# Designing an antibody against a charged helical surface

How can an antibody grip a surface crowded with charges that water already solvates well? That is the problem posed by a mostly helical site on the large polyvalent protein associated domain-containing protein from an unclassified Halobacteriovorax, where basic and acidic side chains surround scattered hydrophobic ones. All structures and binding outcomes here are computed, not measured.

Target sequence: MKKSFTFASHNKAPERNIDSIKFEVKKYITRERKKKLPEGTDYWDFDCKIGADESVSEKIDLKEIGKNIDNLFTEGHSGFYLEILAKAAYKSNVKETTKKK

Starting antibody Fv: VH: QVQLQQSGPGLVKPSQTLSLTCGISGDSVSFSDRSWNWLRQSPSRGLEWLGRTKYSVRWRNDYAVSMKSRITINPDTSRNQFSLQLNSVTPEDTAVYYCARESSLSLDEDDDDLAVWGRGTLVTVSS VL: QSVLTQPPSASGTPGQRVTISCSGSSSNTGAIYFNWYQQVPGKPPKLLIYYNDDRPSGVSDRFSGSKSGTSASLAISGLQSEDEADYYCEALDDSSWTLVFGGGTKLTVL

Numbering is sequential along each chain. Antibody residues are marked heavy-chain or light-chain, and all others belong to the target. Each variant is built on the running best and compared with it.

## Heavy-chain D33Y + L105R + L107K

Heavy-chain D33 forms a salt bridge with K22, heavy-chain L105 touches F23, and heavy-chain L107 rests against K26, I29 and I65. What happens when they become tyrosine, arginine and lysine?

Computed binding goes down sharply, and the starting design stays. In a shifted pose, the tyrosine hydrogen-bonds to the backbone of G66 and K67, the arginine finds no steady partner, and the lysine lies against R33. Losing a salt bridge while adding cations near a basic surface probably hurts, though no single mutation can be blamed.

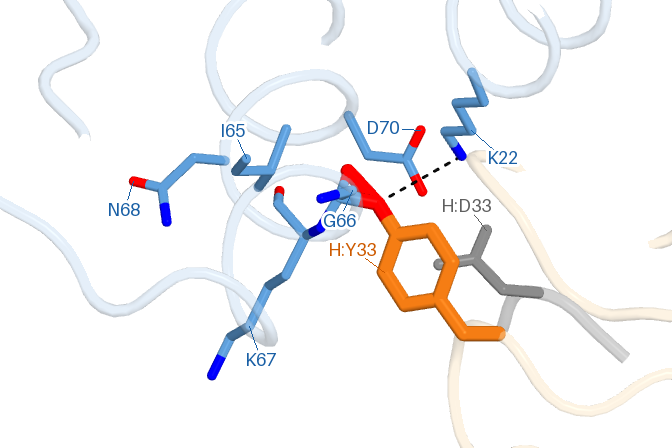
Heavy-chain D33Y near target K22, G66 and K67, with the old side chain gray, the new one orange and target residues blue. Only one of the repeated predictions is pictured each time, with dashes for its possible hydrogen bonds; only those that persist from model to model count as bonds in the text.

## Heavy-chain K54Y

In CDR-H2, heavy-chain K54 makes a salt bridge with D19. How does a neutral tyrosine compare?

The predicted effect is positive, and this variant becomes the running best. The tyrosine lies against D19 and hydrogen-bonds to both D19 and R16, although some polar contacts elsewhere disappear. It may suit these neighboring opposite charges better than lysine, which attracts one but repels the other.

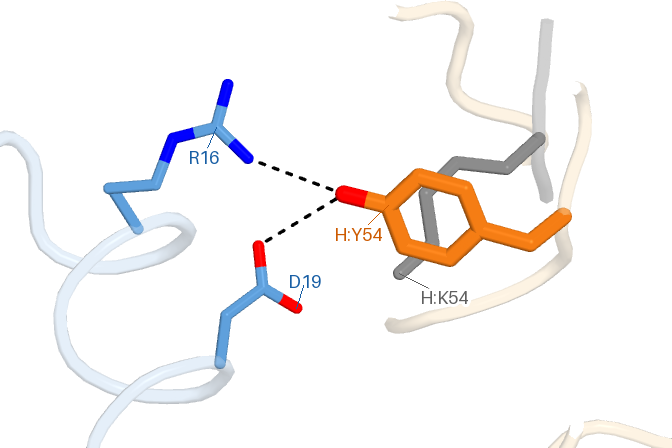
Heavy-chain K54Y with target R16 and D19.

## Light-chain W97N

Light-chain W97, in CDR-L3, lies across R16, D19 and S20. What does a small, polar asparagine do here?

The variant underperforms badly in silico and is dropped. Asparagine only grazes R16 and D19, suggesting that the broad indole ring supplies valuable packing even against charged residues.

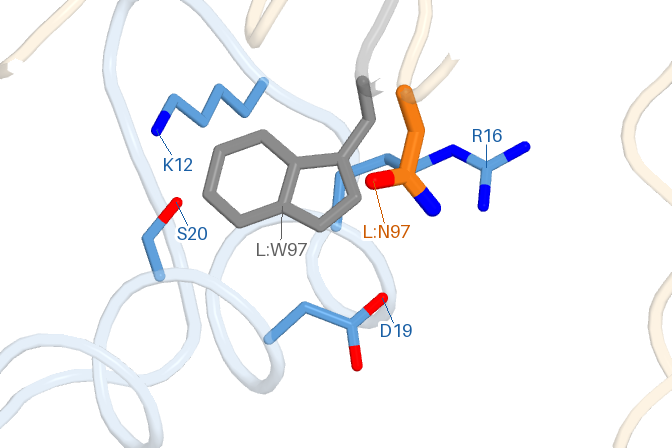
Light-chain W97N with target R16, D19 and S20.

## Heavy-chain S103N

Heavy-chain S103, in CDR-H3, has no lasting target contact. Does asparagine change anything?

Computed binding stays about level, so serine remains. The longer amide finds no partner either, which probably explains the tie.

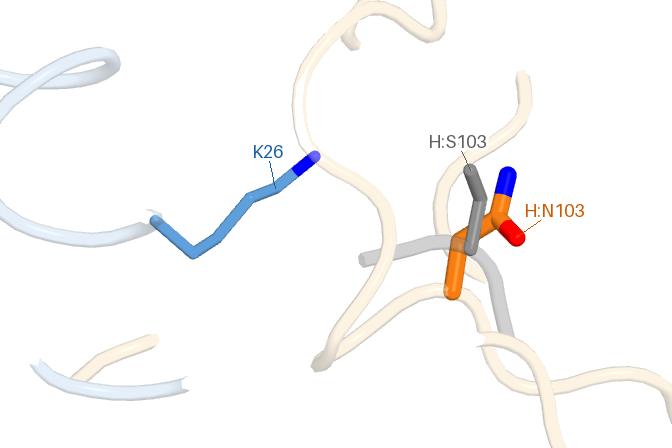
Heavy-chain S103N near target K26.

## Light-chain S96W

Light-chain S96 just brushes R16 from CDR-L3. What follows from enlarging it to tryptophan?

This variant is expected to be a weaker binder and is set aside. The ring likewise only brushes R16, so its bulk buys no packing. The contacts do not explain the decline.

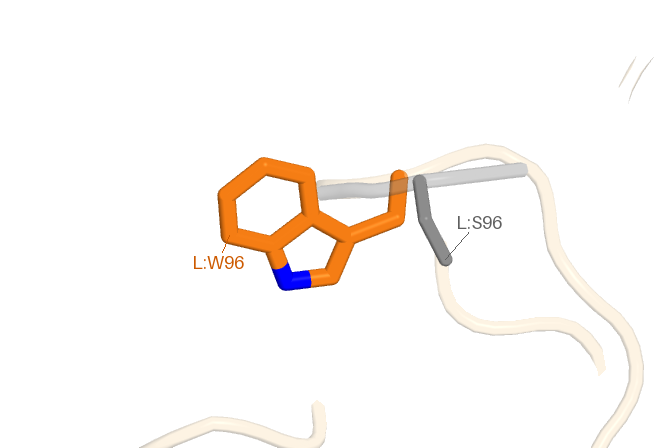
Light-chain S96W, with no target residue near enough to draw.

## Heavy-chain L107E

In the running best, heavy-chain L107 of CDR-H3 sits against L62 and K63. How does an acidic glutamate fare?

The predicted effect is about neutral, and leucine stays. Glutamate makes only glancing contact with R33, while heavy-chain L105 gains packing against I29, perhaps compensating for the missing leucine.

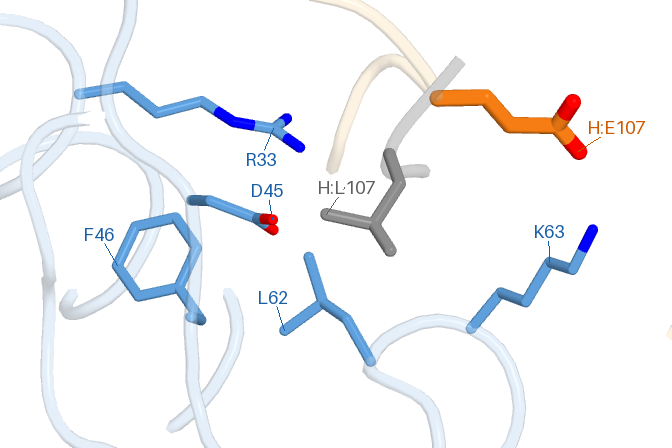
Heavy-chain L107E with target R33, L62 and K63.

## Heavy-chain S104A

Heavy-chain S104, in CDR-H3, lightly touches K26. What if alanine removes its hydroxyl?

The two designs perform alike in silico, and the mutation is not kept. Alanine touches K26 just as lightly, so the serine hydroxyl seems to contribute little.

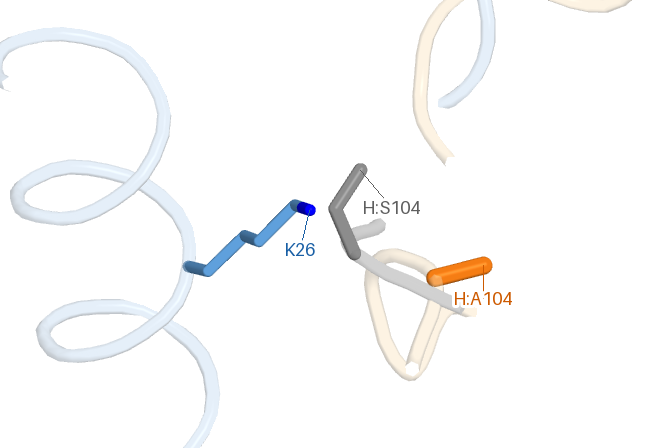
Heavy-chain S104A beside target K26.

## Heavy-chain S104T

What if the same serine, at the edge of K26, becomes threonine instead?

Computed binding goes up, and the mutation is carried forward. The threonine makes a backbone hydrogen bond with K26. Elsewhere, heavy-chain S56 bonds to D70, heavy-chain L107 meets I29, and light-chain Y51 meets K27, though a salt bridge to K12 is lost. The branched side chain may settle the loop in a way that serine and alanine do not.

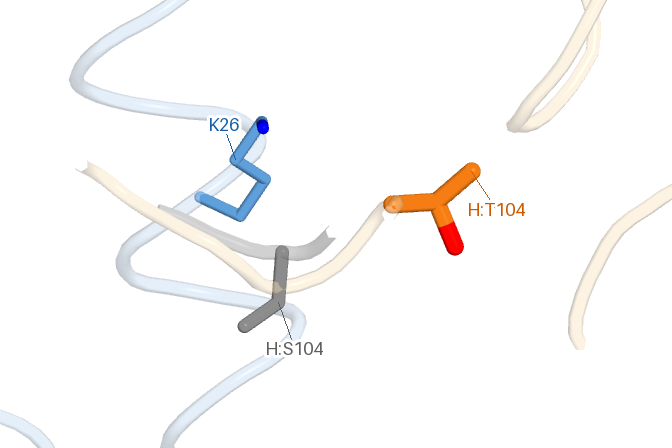
Heavy-chain S104T beside target K26.

## Light-chain Y51F

Light-chain Y51, in CDR-L2, presses against F23, K26 and K27 and has a backbone hydrogen bond with K27. Does its hydroxyl, which phenylalanine lacks, matter?

Predicted binding hardly moves, and tyrosine is retained. Phenylalanine preserves all these contacts, so the ring and backbone appear to do the work.

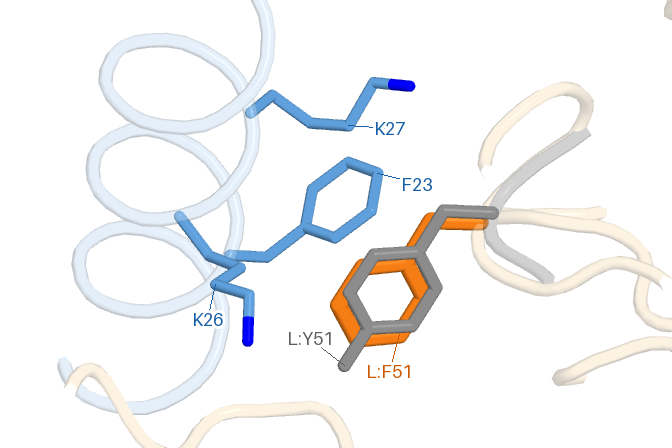
Light-chain Y51F with target F23, K26 and K27.

## Heavy-chain D112E

Heavy-chain D112, in CDR-H3, has no steady partner on the target. What does lengthening it to glutamate do?

The variant roughly ties by the score and is not adopted. Glutamate also stays unengaged, and a new salt bridge between heavy-chain D108 and K63 brings no evident benefit.

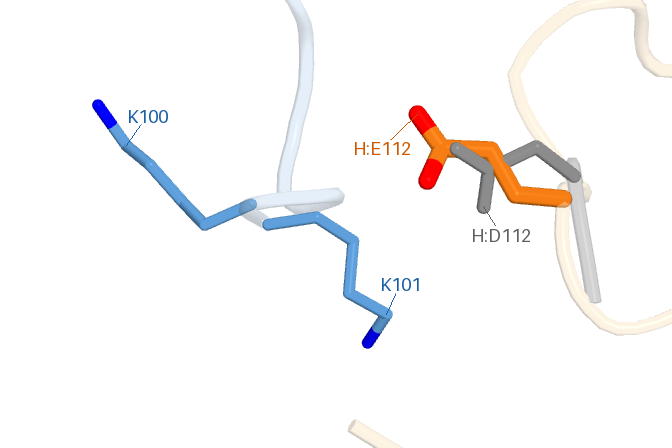
Heavy-chain D112E with target K100 and K101.

## Heavy-chain S32I + V57T + E109R

Heavy-chain S32 (CDR-H1) makes no stable contact. Heavy-chain V57 (CDR-H2) touches D70 and F73, with a backbone hydrogen bond to D70, and heavy-chain E109 (CDR-H3) leans on R33. What do isoleucine, threonine and arginine bring?

The variant is superior by the score and becomes the running best. Isoleucine covers G66 and K67, threonine adds T74 to valine's contacts, and arginine reaches Y43, although it sits near the like-charged R33. The salt bridge from heavy-chain D33 to K22 also reappears. Added packing plausibly outweighs the repulsion, but the credit cannot be divided.

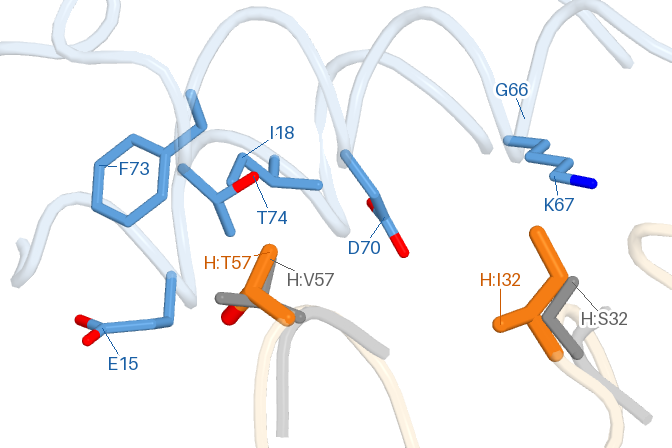
Heavy-chain V57T and S32I with target G66, K67, D70, F73 and T74.

## Heavy-chain R60Y + heavy-chain D113W + light-chain Y33M

Heavy-chain R60 lies along E15 and hydrogen-bonds to its backbone, heavy-chain D113 has no steady contact, and light-chain Y33 touches F23. How do tyrosine, tryptophan and methionine serve in their places?

The predicted effect is strongly negative, and none is kept. The tyrosine touches E15 without the hydrogen bond, while tryptophan and methionine both meet F23. The pose shifts and heavy-chain L105 leaves F23, so crowding around that ring may contribute.

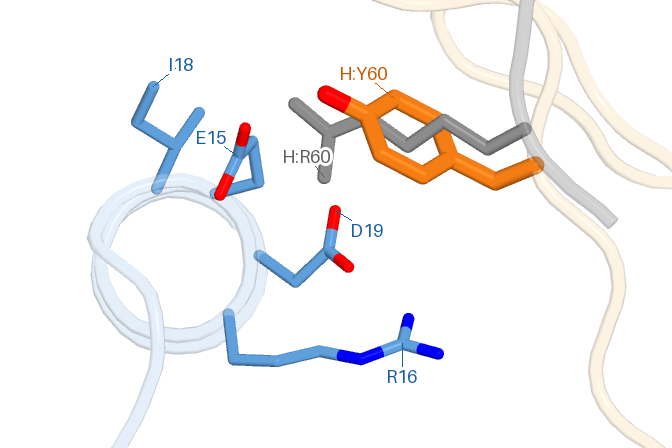
Heavy-chain R60Y with target E15, R16, I18 and D19.

## Heavy-chain D33Q + heavy-chain R52N + light-chain Y33A

Heavy-chain D33 pairs with K22, heavy-chain R52 sits near the like-charged R16, and light-chain Y33 rests on F23. What happens when both charges become amides and the ring shrinks to alanine?

The variant is expected to be a much weaker binder and is discarded. It cannot be placed reliably on the target, so its contacts are unknown. Removing the salt bridge and ring may cost more than easing the repulsion saves.

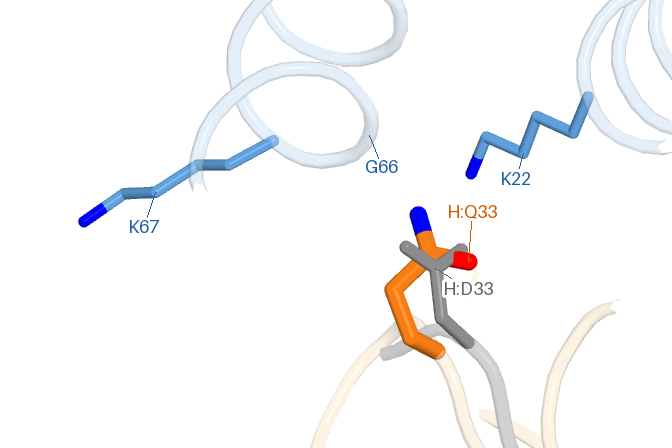
Heavy-chain D33Q, overlaid on the earlier design's pose, with target K22, G66 and K67.

## Heavy-chain R60Y

Heavy-chain R60, in CDR-H2, holds E15 through packing and a hydrogen bond. What does tyrosine do on its own?

Computed binding goes down, so arginine stays. The ring keeps the packing but loses the bond, and heavy-chain T57 loses its backbone bond to D70. These losses probably matter. The decline is smaller than in the triple variant containing this mutation, suggesting that its companions there added harm.

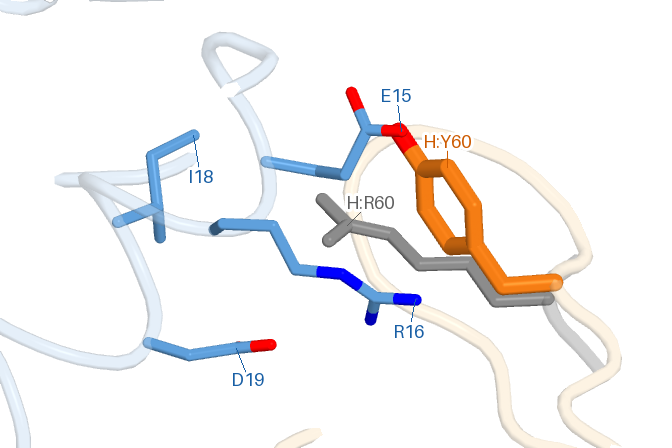
Heavy-chain R60Y alone, near target E15, R16 and D19.

## Heavy-chain G26P

Heavy-chain G26, in CDR-H1, does not engage the target. What does swapping flexible glycine for rigid proline do?

The variant is inferior by the score and is left behind. Proline makes no steady contact either, so the interface offers no explanation. It may distort the loop's backbone.

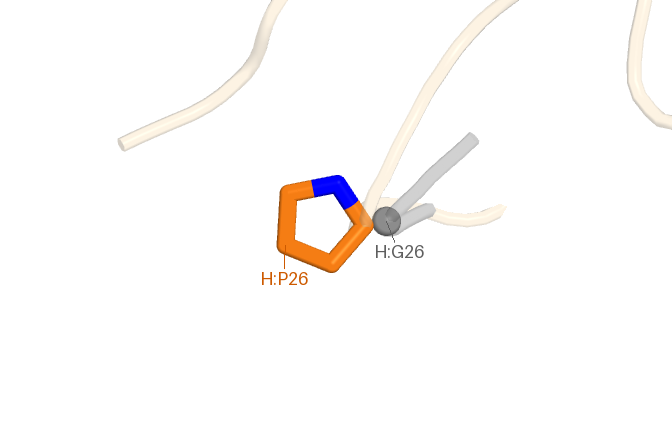
Heavy-chain G26P, with no target residue within drawing range.

## Heavy-chain D33S + heavy-chain S106Q + light-chain Y51L

Heavy-chain D33 pairs with K22, heavy-chain S106 has a backbone hydrogen bond with K26, and light-chain Y51 covers F23, K26 and K27. How do serine, glutamine and leucine compare?

Together they underperform in silico, leaving the running best unchanged. In an altered pose, serine grazes G66, glutamine hydrogen-bonds to T30 and makes a backbone bond with R33, and leucine touches F23, K27 and T30. These gains apparently fail to repay the lost salt bridge and the disturbed contacts around F23 and K26.

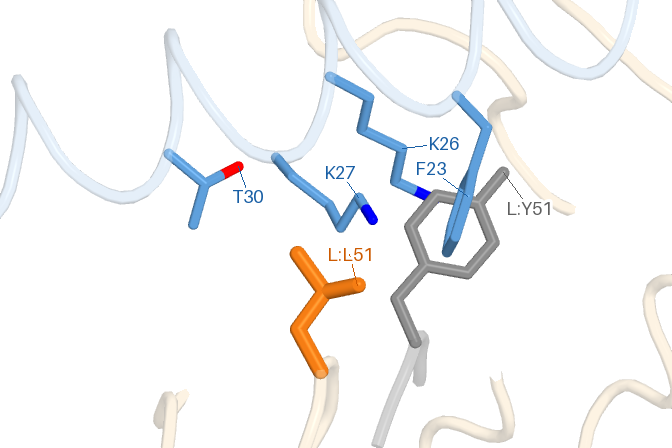
Light-chain Y51L with target F23, K26, K27 and T30.

## Heavy-chain I32D + T104I + D113S

Heavy-chain I32 covers G66 and K67, heavy-chain T104 has a backbone bond with K26, and heavy-chain D113 lacks a steady partner. What comes of aspartate, isoleucine and serine here?

Computed binding goes down steeply, and the variant is rejected. Aspartate scarcely reaches K67, isoleucine keeps the backbone bond, and serine remains unengaged. Heavy-chain D33 also loses K22. Disruption of CDR-H1 is a plausible cause, though the mutations are not tested separately.

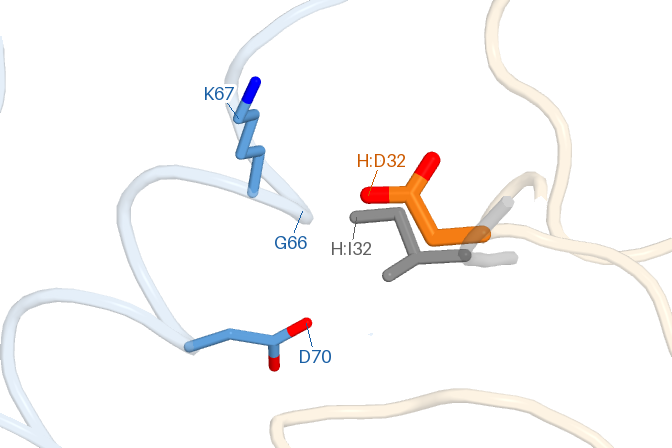
Heavy-chain I32D with target G66, K67 and D70.

## Heavy-chain S32I + K54Y + V57T + S104T + E109R

The overall best design carries these mutations and an unchanged light chain. It far outperforms the start in silico, and its interface is predicted with confidence.

Final sequence: VH: QVQLQQSGPGLVKPSQTLSLTCGISGDSVSFIDRSWNWLRQSPSRGLEWLGRTYYSTRWRNDYAVSMKSRITINPDTSRNQFSLQLNSVTPEDTAVYYCARESTLSLDRDDDDLAVWGRGTLVTVSS VL: QSVLTQPPSASGTPGQRVTISCSGSSSNTGAIYFNWYQQVPGKPPKLLIYYNDDRPSGVSDRFSGSKSGTSASLAISGLQSEDEADYYCEALDDSSWTLVFGGGTKLTVL

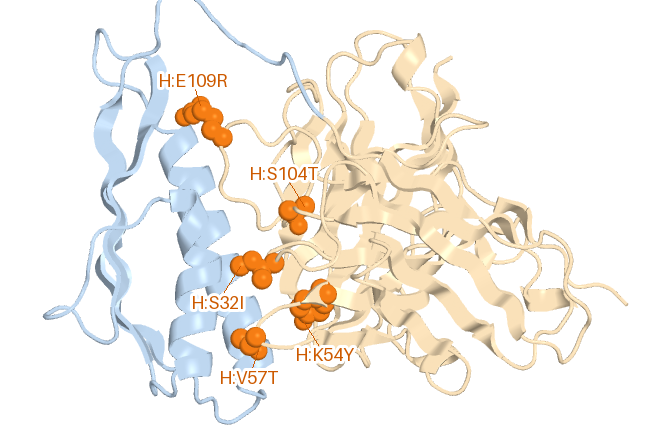
The whole final complex, with the target pale blue, the binder pale orange and side chains that differ from the start as orange spheres.

What does this target want from a binder? The predictions favor rings against its charged residues: light-chain W97 packing against R16 and D19, and heavy-chain Y54 hydrogen-bonding to them. Around F23, the favored designs keep hydrophobic packing from heavy-chain L105, light-chain Y33 and an aromatic ring at light-chain position 51. Beside K26, threonine is preferred to serine or alanine at heavy-chain position 104.

The predictions also favor heavy-chain R60 bonding to the E15 backbone. Heavy-chain I32, T57 and R109 help as a group, and an acid at heavy-chain position 33 facing K22 looks valuable, though that evidence comes only from combined mutations.

They argue against shrinking light-chain W97, placing tryptophan at light-chain position 96 or proline at heavy-chain position 26, and making combined changes that break the K22 salt bridge or rearrange the packing around F23.